User: The target is the antitoxin Xre/MbcA/ParS-like toxin-binding domain-containing protein.

Target sequence: MSMQDMYLSAFKQEHWDTFVELFDEWYATLPTEWKEEARLRGIPEDIGRVLLCEMKDSALKWIEKKVPALGDQSPASYLETEEGTNALRAAILRMPR

Starting antibody Fv, numbered sequentially along each chain: VH: QVQLQESGPGLVKPSETLSLTCTVSGFSISGVQNHWVRQAPGKGLEWLGVIRPDGFTEYNTPFTSRLTISVDTSKNQFSLKLSSVTAADTAVYYCARGLSPEGWHWGQGTLVTVSS VL: EIVLTQSPDFQSVTPKEKVTITCRASQSVDTNLHWYQQKPDQSPKLLIKHASTLVSGIPSRFSGSGSGTDFTLTINSLEAEDAATYYCQQTYSWPITFGQGTKLEIK

Structure prediction before any mutation:
Amino acid sequence: MSMQDMYLSAFKQEHWDTFVELFDEWYATLPTEWKEEARLRGIPEDIGRVLLCEMKDSALKWIEKKVPALGDQSPASYLETEEGTNALRAAILRMPR
Amino acid sequence: QVQLQESGPGLVKPSETLSLTCTVSGFSISGVQNHWVRQAPGKGLEWLGVIRPDGFTEYNTPFTSRLTISVDTSKNQFSLKLSSVTAADTAVYYCARGLSPEGWHWGQGTLVTVSS
Amino acid sequence: EIVLTQSPDFQSVTPKEKVTITCRASQSVDTNLHWYQQKPDQSPKLLIKHASTLVSGIPSRFSGSGSGTDFTLTINSLEAEDAATYYCQQTYSWPITFGQGTKLEIK
Repeated sequence: MSMQDMYLSAFKQEHWDTFVELFDEWYATLPTEWKEEARLRGIPEDIGRVLLCEMKDSALKWIEKKVPALGDQSPASYLETEEGTNALRAAILRMPR
Repeated sequence: QVQLQESGPGLVKPSETLSLTCTVSGFSISGVQNHWVRQAPGKGLEWLGVIRPDGFTEYNTPFTSRLTISVDTSKNQFSLKLSSVTAADTAVYYCARGLSPEGWHWGQGTLVTVSS
Repeated sequence: EIVLTQSPDFQSVTPKEKVTITCRASQSVDTNLHWYQQKPDQSPKLLIKHASTLVSGIPSRFSGSGSGTDFTLTINSLEAEDAATYYCQQTYSWPITFGQGTKLEIK
């Protein structure tokens, strides 16, 4: 079972949707430039909302980095498929907060 | 308004199990990270562990053999059990809810003394 | 494990002066670094989240800066009520860790 398969098996859309909504007010205060750059790079809007709030413009670099929690793969590599994208959502939910 | 309140015995004998419950009101513990932290008298803050209702847990390394954190979503509560306690486990115990946009909300803390 | 080292451990300060507390991480935590104030017999109170974001209701004399490994909490024009112990906290990787604390007292 791959790291992506493990995260995907734990993914629940209801938990993700509830979590993302918590960022609505914070996200509204962010620079439009950050939001536009994330969109142009193909980052899903819901994922971008969380990452831009928590990591600011560093989110755009993090997407390309190999991350130990992702099995030393990049978030960008997860985003190549729908299943990988949901795996990334589950992984984001498990990061420390 | 979100409130967290620790409850449990304030005095525990050595070698026994310390058991605490955190009751959360004003917000659901579903979808958030539920933490335990302690602070020995005159010392700093020490993170113990976390639970999410989906079964994810993480424990600080020194406690992996003695610590269990559990959740009861129907009561909006989560709990701590620390087995085989010694005087070194005497501390104020805090529960906290991890909520990234607003940061952590902390309980009031409860002193647990381990003494014969 | 990411170790957070605060400096100084203790500082005695005159009201209205500027106070600077530093927190150094043993490896990068990006901006996942938070500052707390703790007064005797109270739970920690969040002041600054994500390195530099002032929490609602916290006086504007508090500010935070830094990213990566080096972070600073600044209190501009210290007030007597600011006597407390201050902690940094990282939420970048498990386990979550805190700095050892910086105690501020009023002269």

Reply: Every structure and binding outcome here is a prediction from a modeled interface, not a measurement.

User: What happens in the first step, with heavy F56E and light W94Y?

Reply: Predicted binding is reduced. Heavy F56 rests against target R94, a contact that glutamate loses despite its complementary charge. At light 94, tyrosine still meets target P96 but lacks tryptophan's hydrogen bond to the R94 backbone. Either loss could matter, and neither swap is kept.

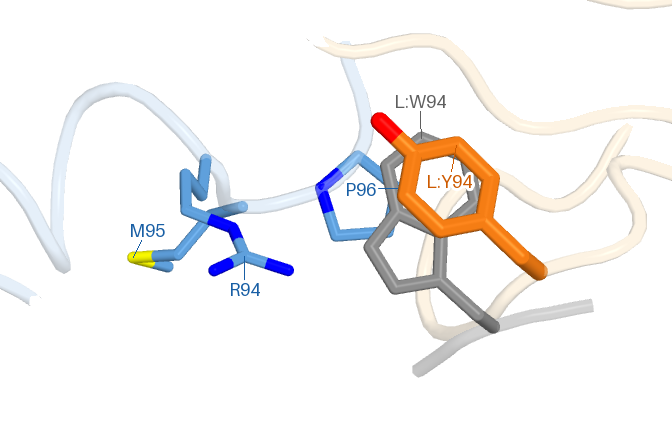
Light W94Y beside target R94, M95 and P96, with the old side chain gray, the new one orange and target residues blue. Here and below, any dashes link polar atoms that lie close in one sampled model; the description keeps to bonds found in a majority of the models.

User: What about heavy P53D with light T53I?

Reply: The pair is predicted to stabilize the complex and joins the parent sequence. Light T53 only grazes target K56, while the isoleucine and both versions of heavy 53 make no lasting target contact. The contacts do not explain the gain, and neither swap can be credited alone.

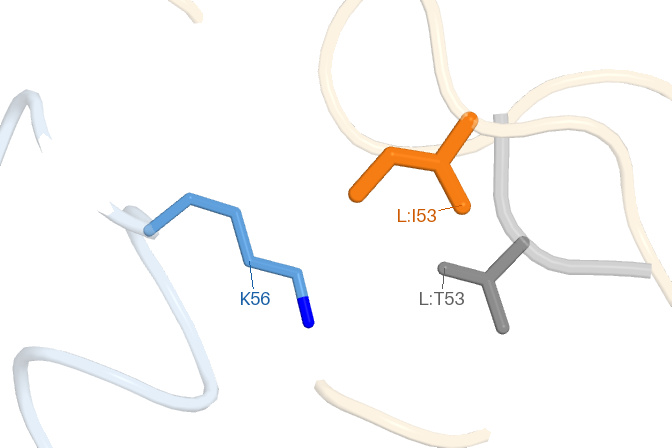
Light T53I with target K56.

User: And heavy E102G together with heavy W104F?

Reply: Predicted binding is weaker. Heavy W104 lies against target R97 and hydrogen-bonds to its backbone, whereas phenylalanine, lacking the indole NH, hardly reaches it. Heavy 102 has no steady contact either way, but heavy L99 loses target L22 and heavy P101 loses target F23. A new hydrogen bond from the heavy G31 backbone to target H15 apparently cannot compensate.

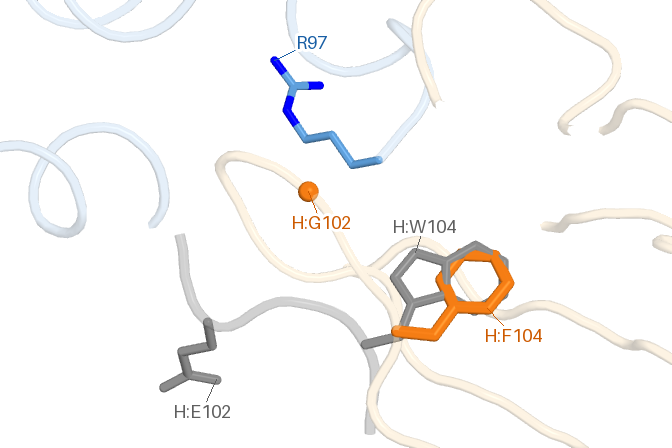
Heavy W104F and E102G near target R97, with the old binder overlaid on the new pose.

User: How does heavy Q33D fare?

Reply: It is strongly disfavored by the calculation. This CDR-H1 glutamine hydrogen-bonds to the backbone of target M95 and R97 and also nestles against R97. Aspartate keeps only the R97 hydrogen bond. Its shorter reach and negative charge probably suit the oxygen-rich end of the target chain poorly.

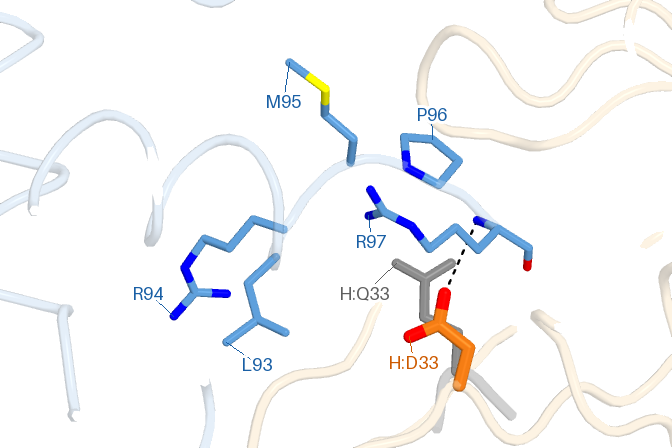
Heavy Q33D with target residues L93 through R97.

User: What does heavy E102G do alone?

Reply: It is predicted to destabilize the complex. Neither residue holds a target contact, so the cause is unclear, though glycine may loosen CDR-H3. The earlier paired loss therefore cannot be blamed solely on heavy W104F.

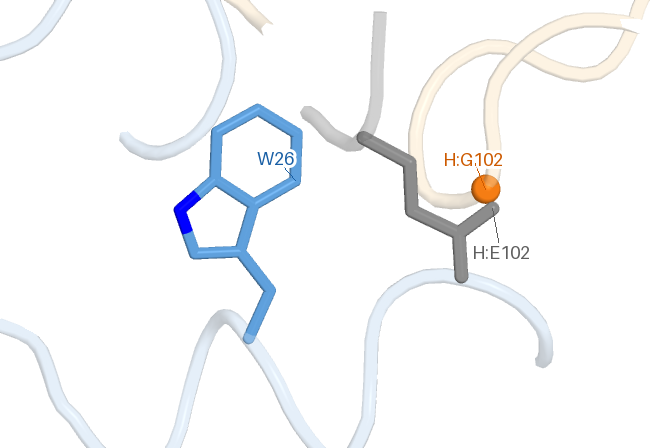
Heavy E102G with target W26.

User: What about light W94I?

Reply: This variant is less likely to bind, by the model. The CDR-L3 tryptophan covers target M95 and P96 and hydrogen-bonds to the R94 backbone, while isoleucine retains only P96. Tyrosine loses that bond too, suggesting that the indole supplies both a broad surface and a well-placed donor. Heavy S100 gains contact with target F23, seemingly to little effect.

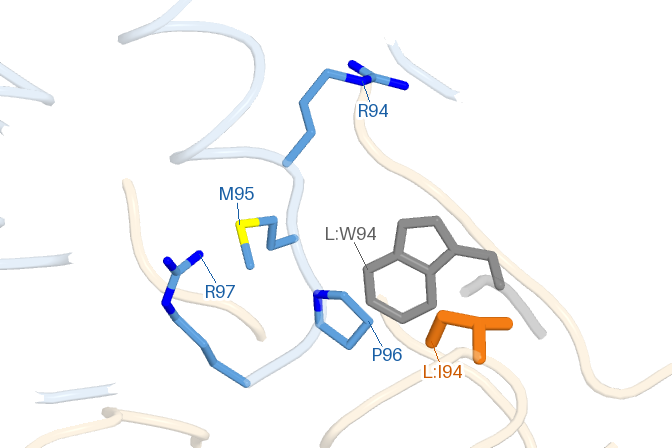
Light W94I with target R94, M95, P96 and R97.

User: Suppose the swap is heavy E102Y?

Reply: Predicted binding is essentially unchanged. Tyrosine reaches target L22, where glutamate has no steady partner, but the added hydrophobic contact brings no clear benefit. The parent sequence keeps glutamate.

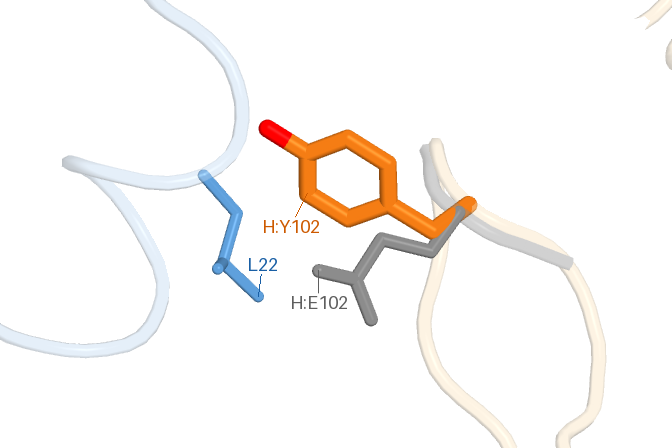
Heavy E102Y near target L22, with the old binder overlaid on the new pose.

User: And heavy D54N?

Reply: The calculation disfavors it. Asparagine in CDR-H2 settles against target H15, which aspartate does not steadily touch here. That gain does not explain the result; perhaps the lost negative charge matters more.

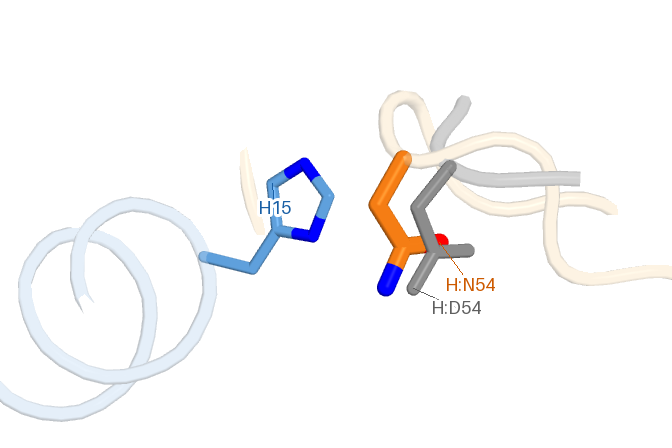
Heavy D54N with target H15.

User: What comes of combining heavy G98Y and light T91D?

Reply: Predicted binding is much weaker. Tyrosine presses against target R97, which glycine only brushes, and light 91 goes from resting on target P96 to skimming P96 and R97. Heavy S100 gains target F23 and W26, but heavy Q33, L99 and P101 lose their packing against target R97, L22 and F23, respectively. Crowding, the new charge or both may be responsible.

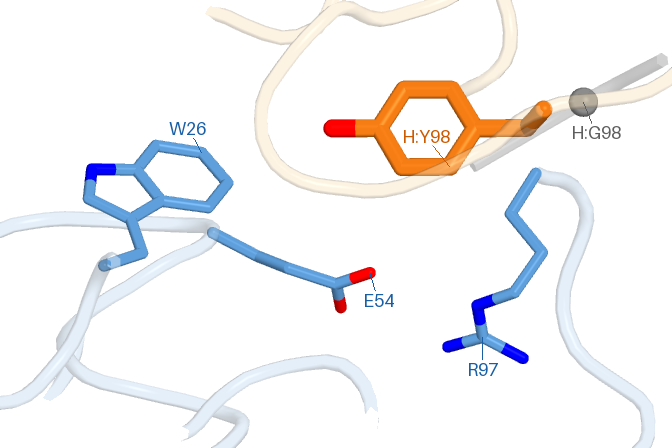
Heavy G98Y with target W26, E54 and R97.

User: How does a step with heavy S100F turn out?

Reply: Predicted binding is improved, and the swap enters the parent sequence. Both serine and phenylalanine at this CDR-H3 position contact target R97, and heavy V32 now meets target L22. The ring may cover the arginine more fully, or the benefit may come from that adjustment in CDR-H1.

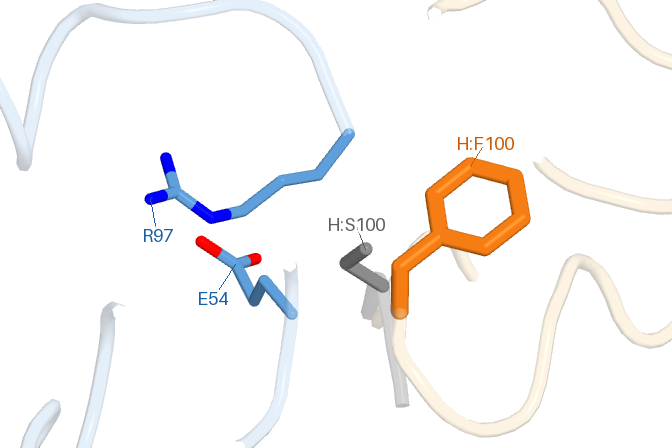
Heavy S100F with target E54 and R97.

User: What about heavy S30L?

Reply: Predicted binding stays about the same, so serine remains. Either residue merely skims target T18 and L22, and heavy V32 loses its L22 contact. This position seems too peripheral for leucine to bury much surface.

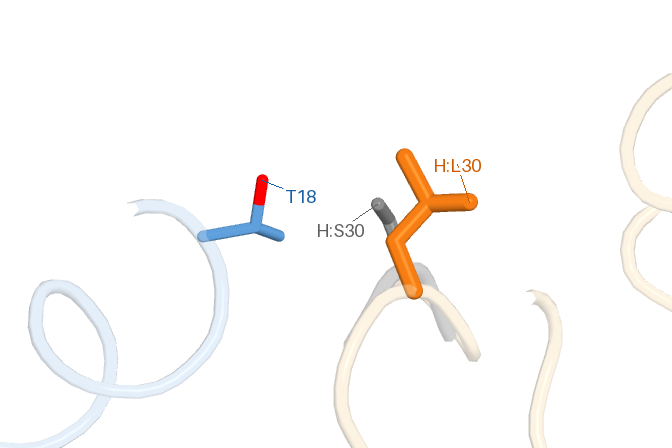
Heavy S30L with target T18.

User: And heavy Q33I with heavy E102L?

Reply: By the model, this variant is far less likely to bind. In the parent sequence, heavy Q33 bonds to the backbone of target M95 and R97, and heavy E102 now leans on target W26. The variant cannot be placed reliably, so its contacts are unknown. Isoleucine's side chain cannot form hydrogen bonds, a plausible cause, but this step does not separate the swaps.

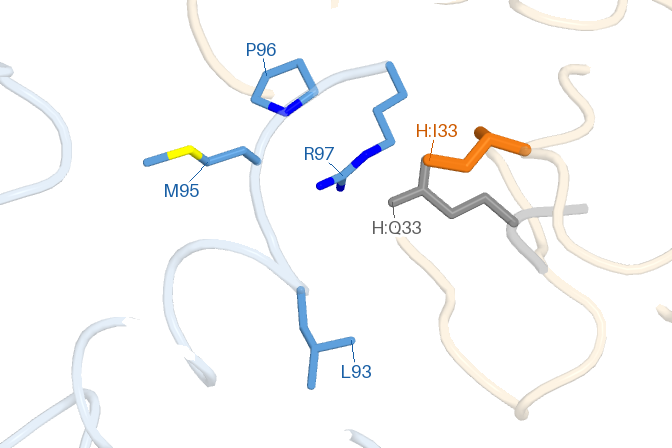
Heavy Q33I with target L93, M95, P96 and R97.

User: What does heavy F56I do?

Reply: It reduces predicted binding. Like glutamate earlier, isoleucine loses the contact with target R94, although heavy D54 gains a hydrogen bond to target H15. Hydrophobicity alone seems insufficient, and a flat aromatic face probably fits the arginine better.

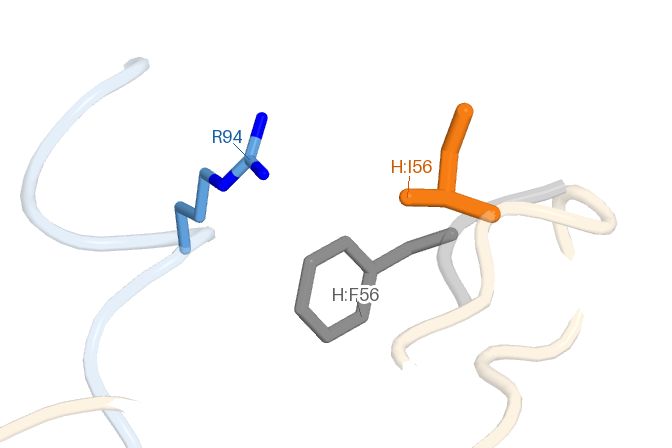
Heavy F56I with target R94.

User: How about heavy G31Y?

Reply: It is predicted to destabilize the complex greatly. Glycine sits lightly against target T18, F19 and L22, whereas tyrosine makes fuller contact with target H15 and T18. Heavy F100 gains target E54, but heavy V32 loses target L22. The bulky ring may keep CDR-H1 from lying close to this helix.

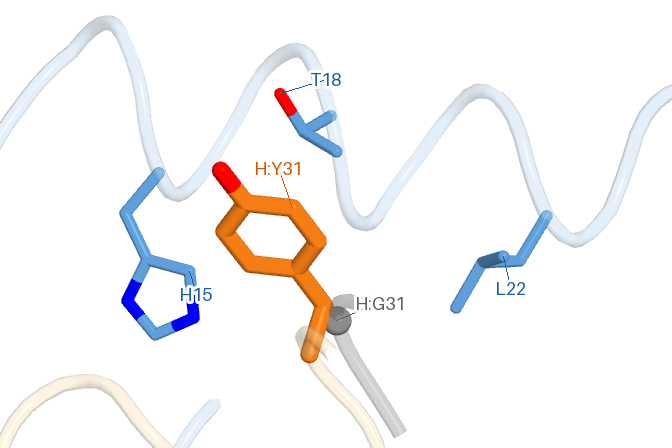
Heavy G31Y with target H15, T18 and L22.

User: What does heavy Q33D do in the current parent sequence?

Reply: Predicted binding is again much weaker. Glutamine holds the backbone of target M95 and R97, while with aspartate the model now finds no dependable arrangement. This supports the view that the longer, neutral amide anchors the target's tail.

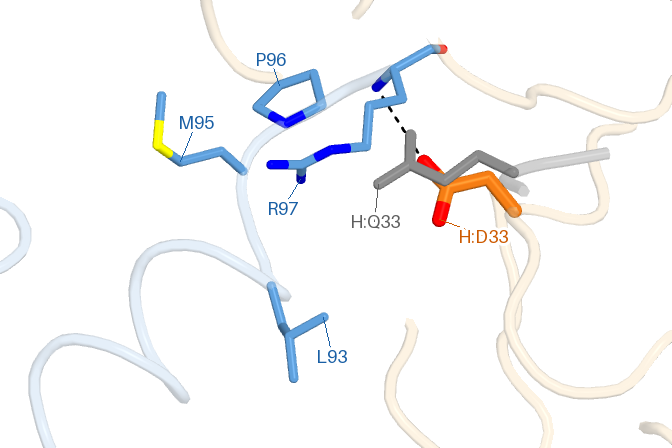
Heavy Q33D with target L93, M95, P96 and R97.

User: And heavy D54Y plus heavy G98P?

Reply: The calculation strongly disfavors the pair. Tyrosine keeps the target H15 contact that aspartate now makes, and proline meets target R97 more fully than glycine does. Heavy F100 gains target C53 and E54, and light T91 gains target R97. However, heavy H35 loses its hydrogen bond to the R97 backbone, and heavy V32 and E102 lose target L22 and W26, respectively. Proline may distort the base of CDR-H3, though losing the charge at heavy 54 could also contribute.

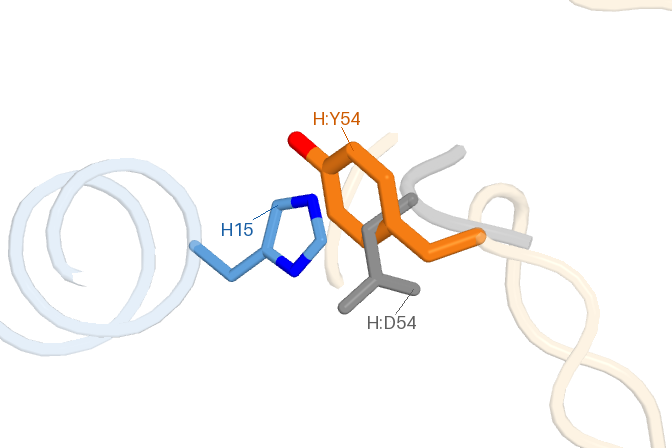
Heavy D54Y with target H15.

User: What happens with heavy F100K?

Reply: Predicted binding is stronger, and the parent sequence takes the lysine. It keeps the contact with target R97 and adds target E54, although light D30 loses a salt bridge to target K65. Its long side chain may preserve the packing while bringing positive charge toward E54, but the modeled contact there is packing rather than a salt bridge.

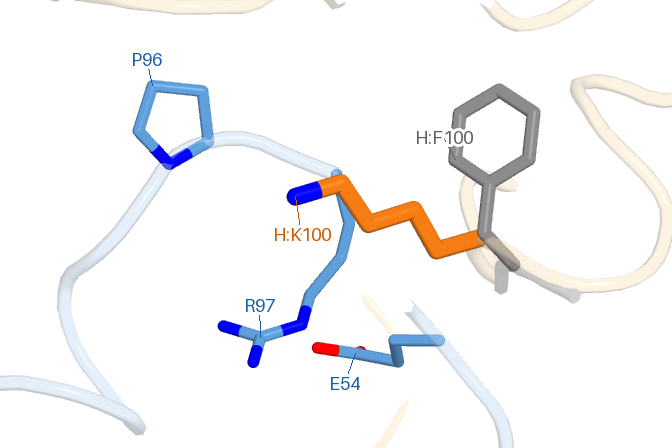
Heavy F100K with target E54, P96 and R97.

User: Which design is best overall?

Reply: The one carrying heavy P53D, heavy S100K and light T53I, whose predicted binding is far stronger than the starting antibody's, with a confidently modeled interface.

Final sequence: VH: QVQLQESGPGLVKPSETLSLTCTVSGFSISGVQNHWVRQAPGKGLEWLGVIRDDGFTEYNTPFTSRLTISVDTSKNQFSLKLSSVTAADTAVYYCARGLKPEGWHWGQGTLVTVSS VL: EIVLTQSPDFQSVTPKEKVTITCRASQSVDTNLHWYQQKPDQSPKLLIKHASILVSGIPSRFSGSGSGTDFTLTINSLEAEDAATYYCQQTYSWPITFGQGTKLEIK

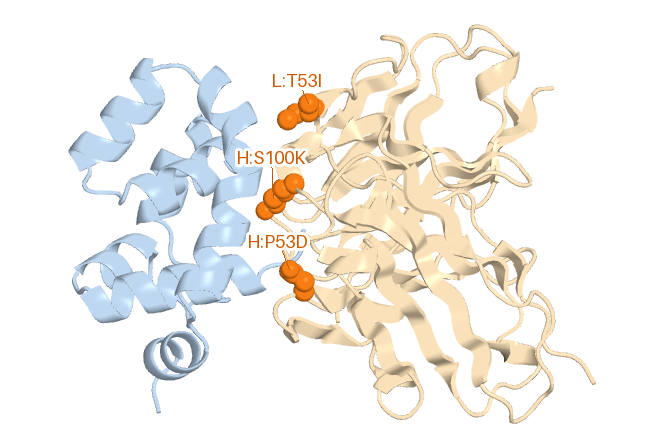
The whole final complex, with the target pale blue, the binder pale orange and side chains that differ from the start as orange spheres.

User: What does this target want from a binder?

Reply: The predictions favor a grip on the target's tail, L93 through R97. Heavy Q33, R52 and W104 and light W94 hydrogen-bond to its backbone, suggesting a need for well-placed donors, while aromatic heavy F56 lies against target R94. Along the target helices, nonpolar heavy V32, L99 and P101 together cover L22, F23, W26 and C53. At heavy 100, a long, positive side chain touching target E54 and R97 is the most favored of those tried. Aspartate is preferred at heavy 54, and heavy 102 accepts glutamate or tyrosine better than glycine.

The predictions disfavor replacing heavy Q33, heavy F56 or light W94 with the residues tried, and adding bulk at heavy G31. Heavy G98 and W104 also seem best retained, though that evidence comes only from paired swaps. An extra contact does not by itself improve predicted binding, especially when it displaces existing ones.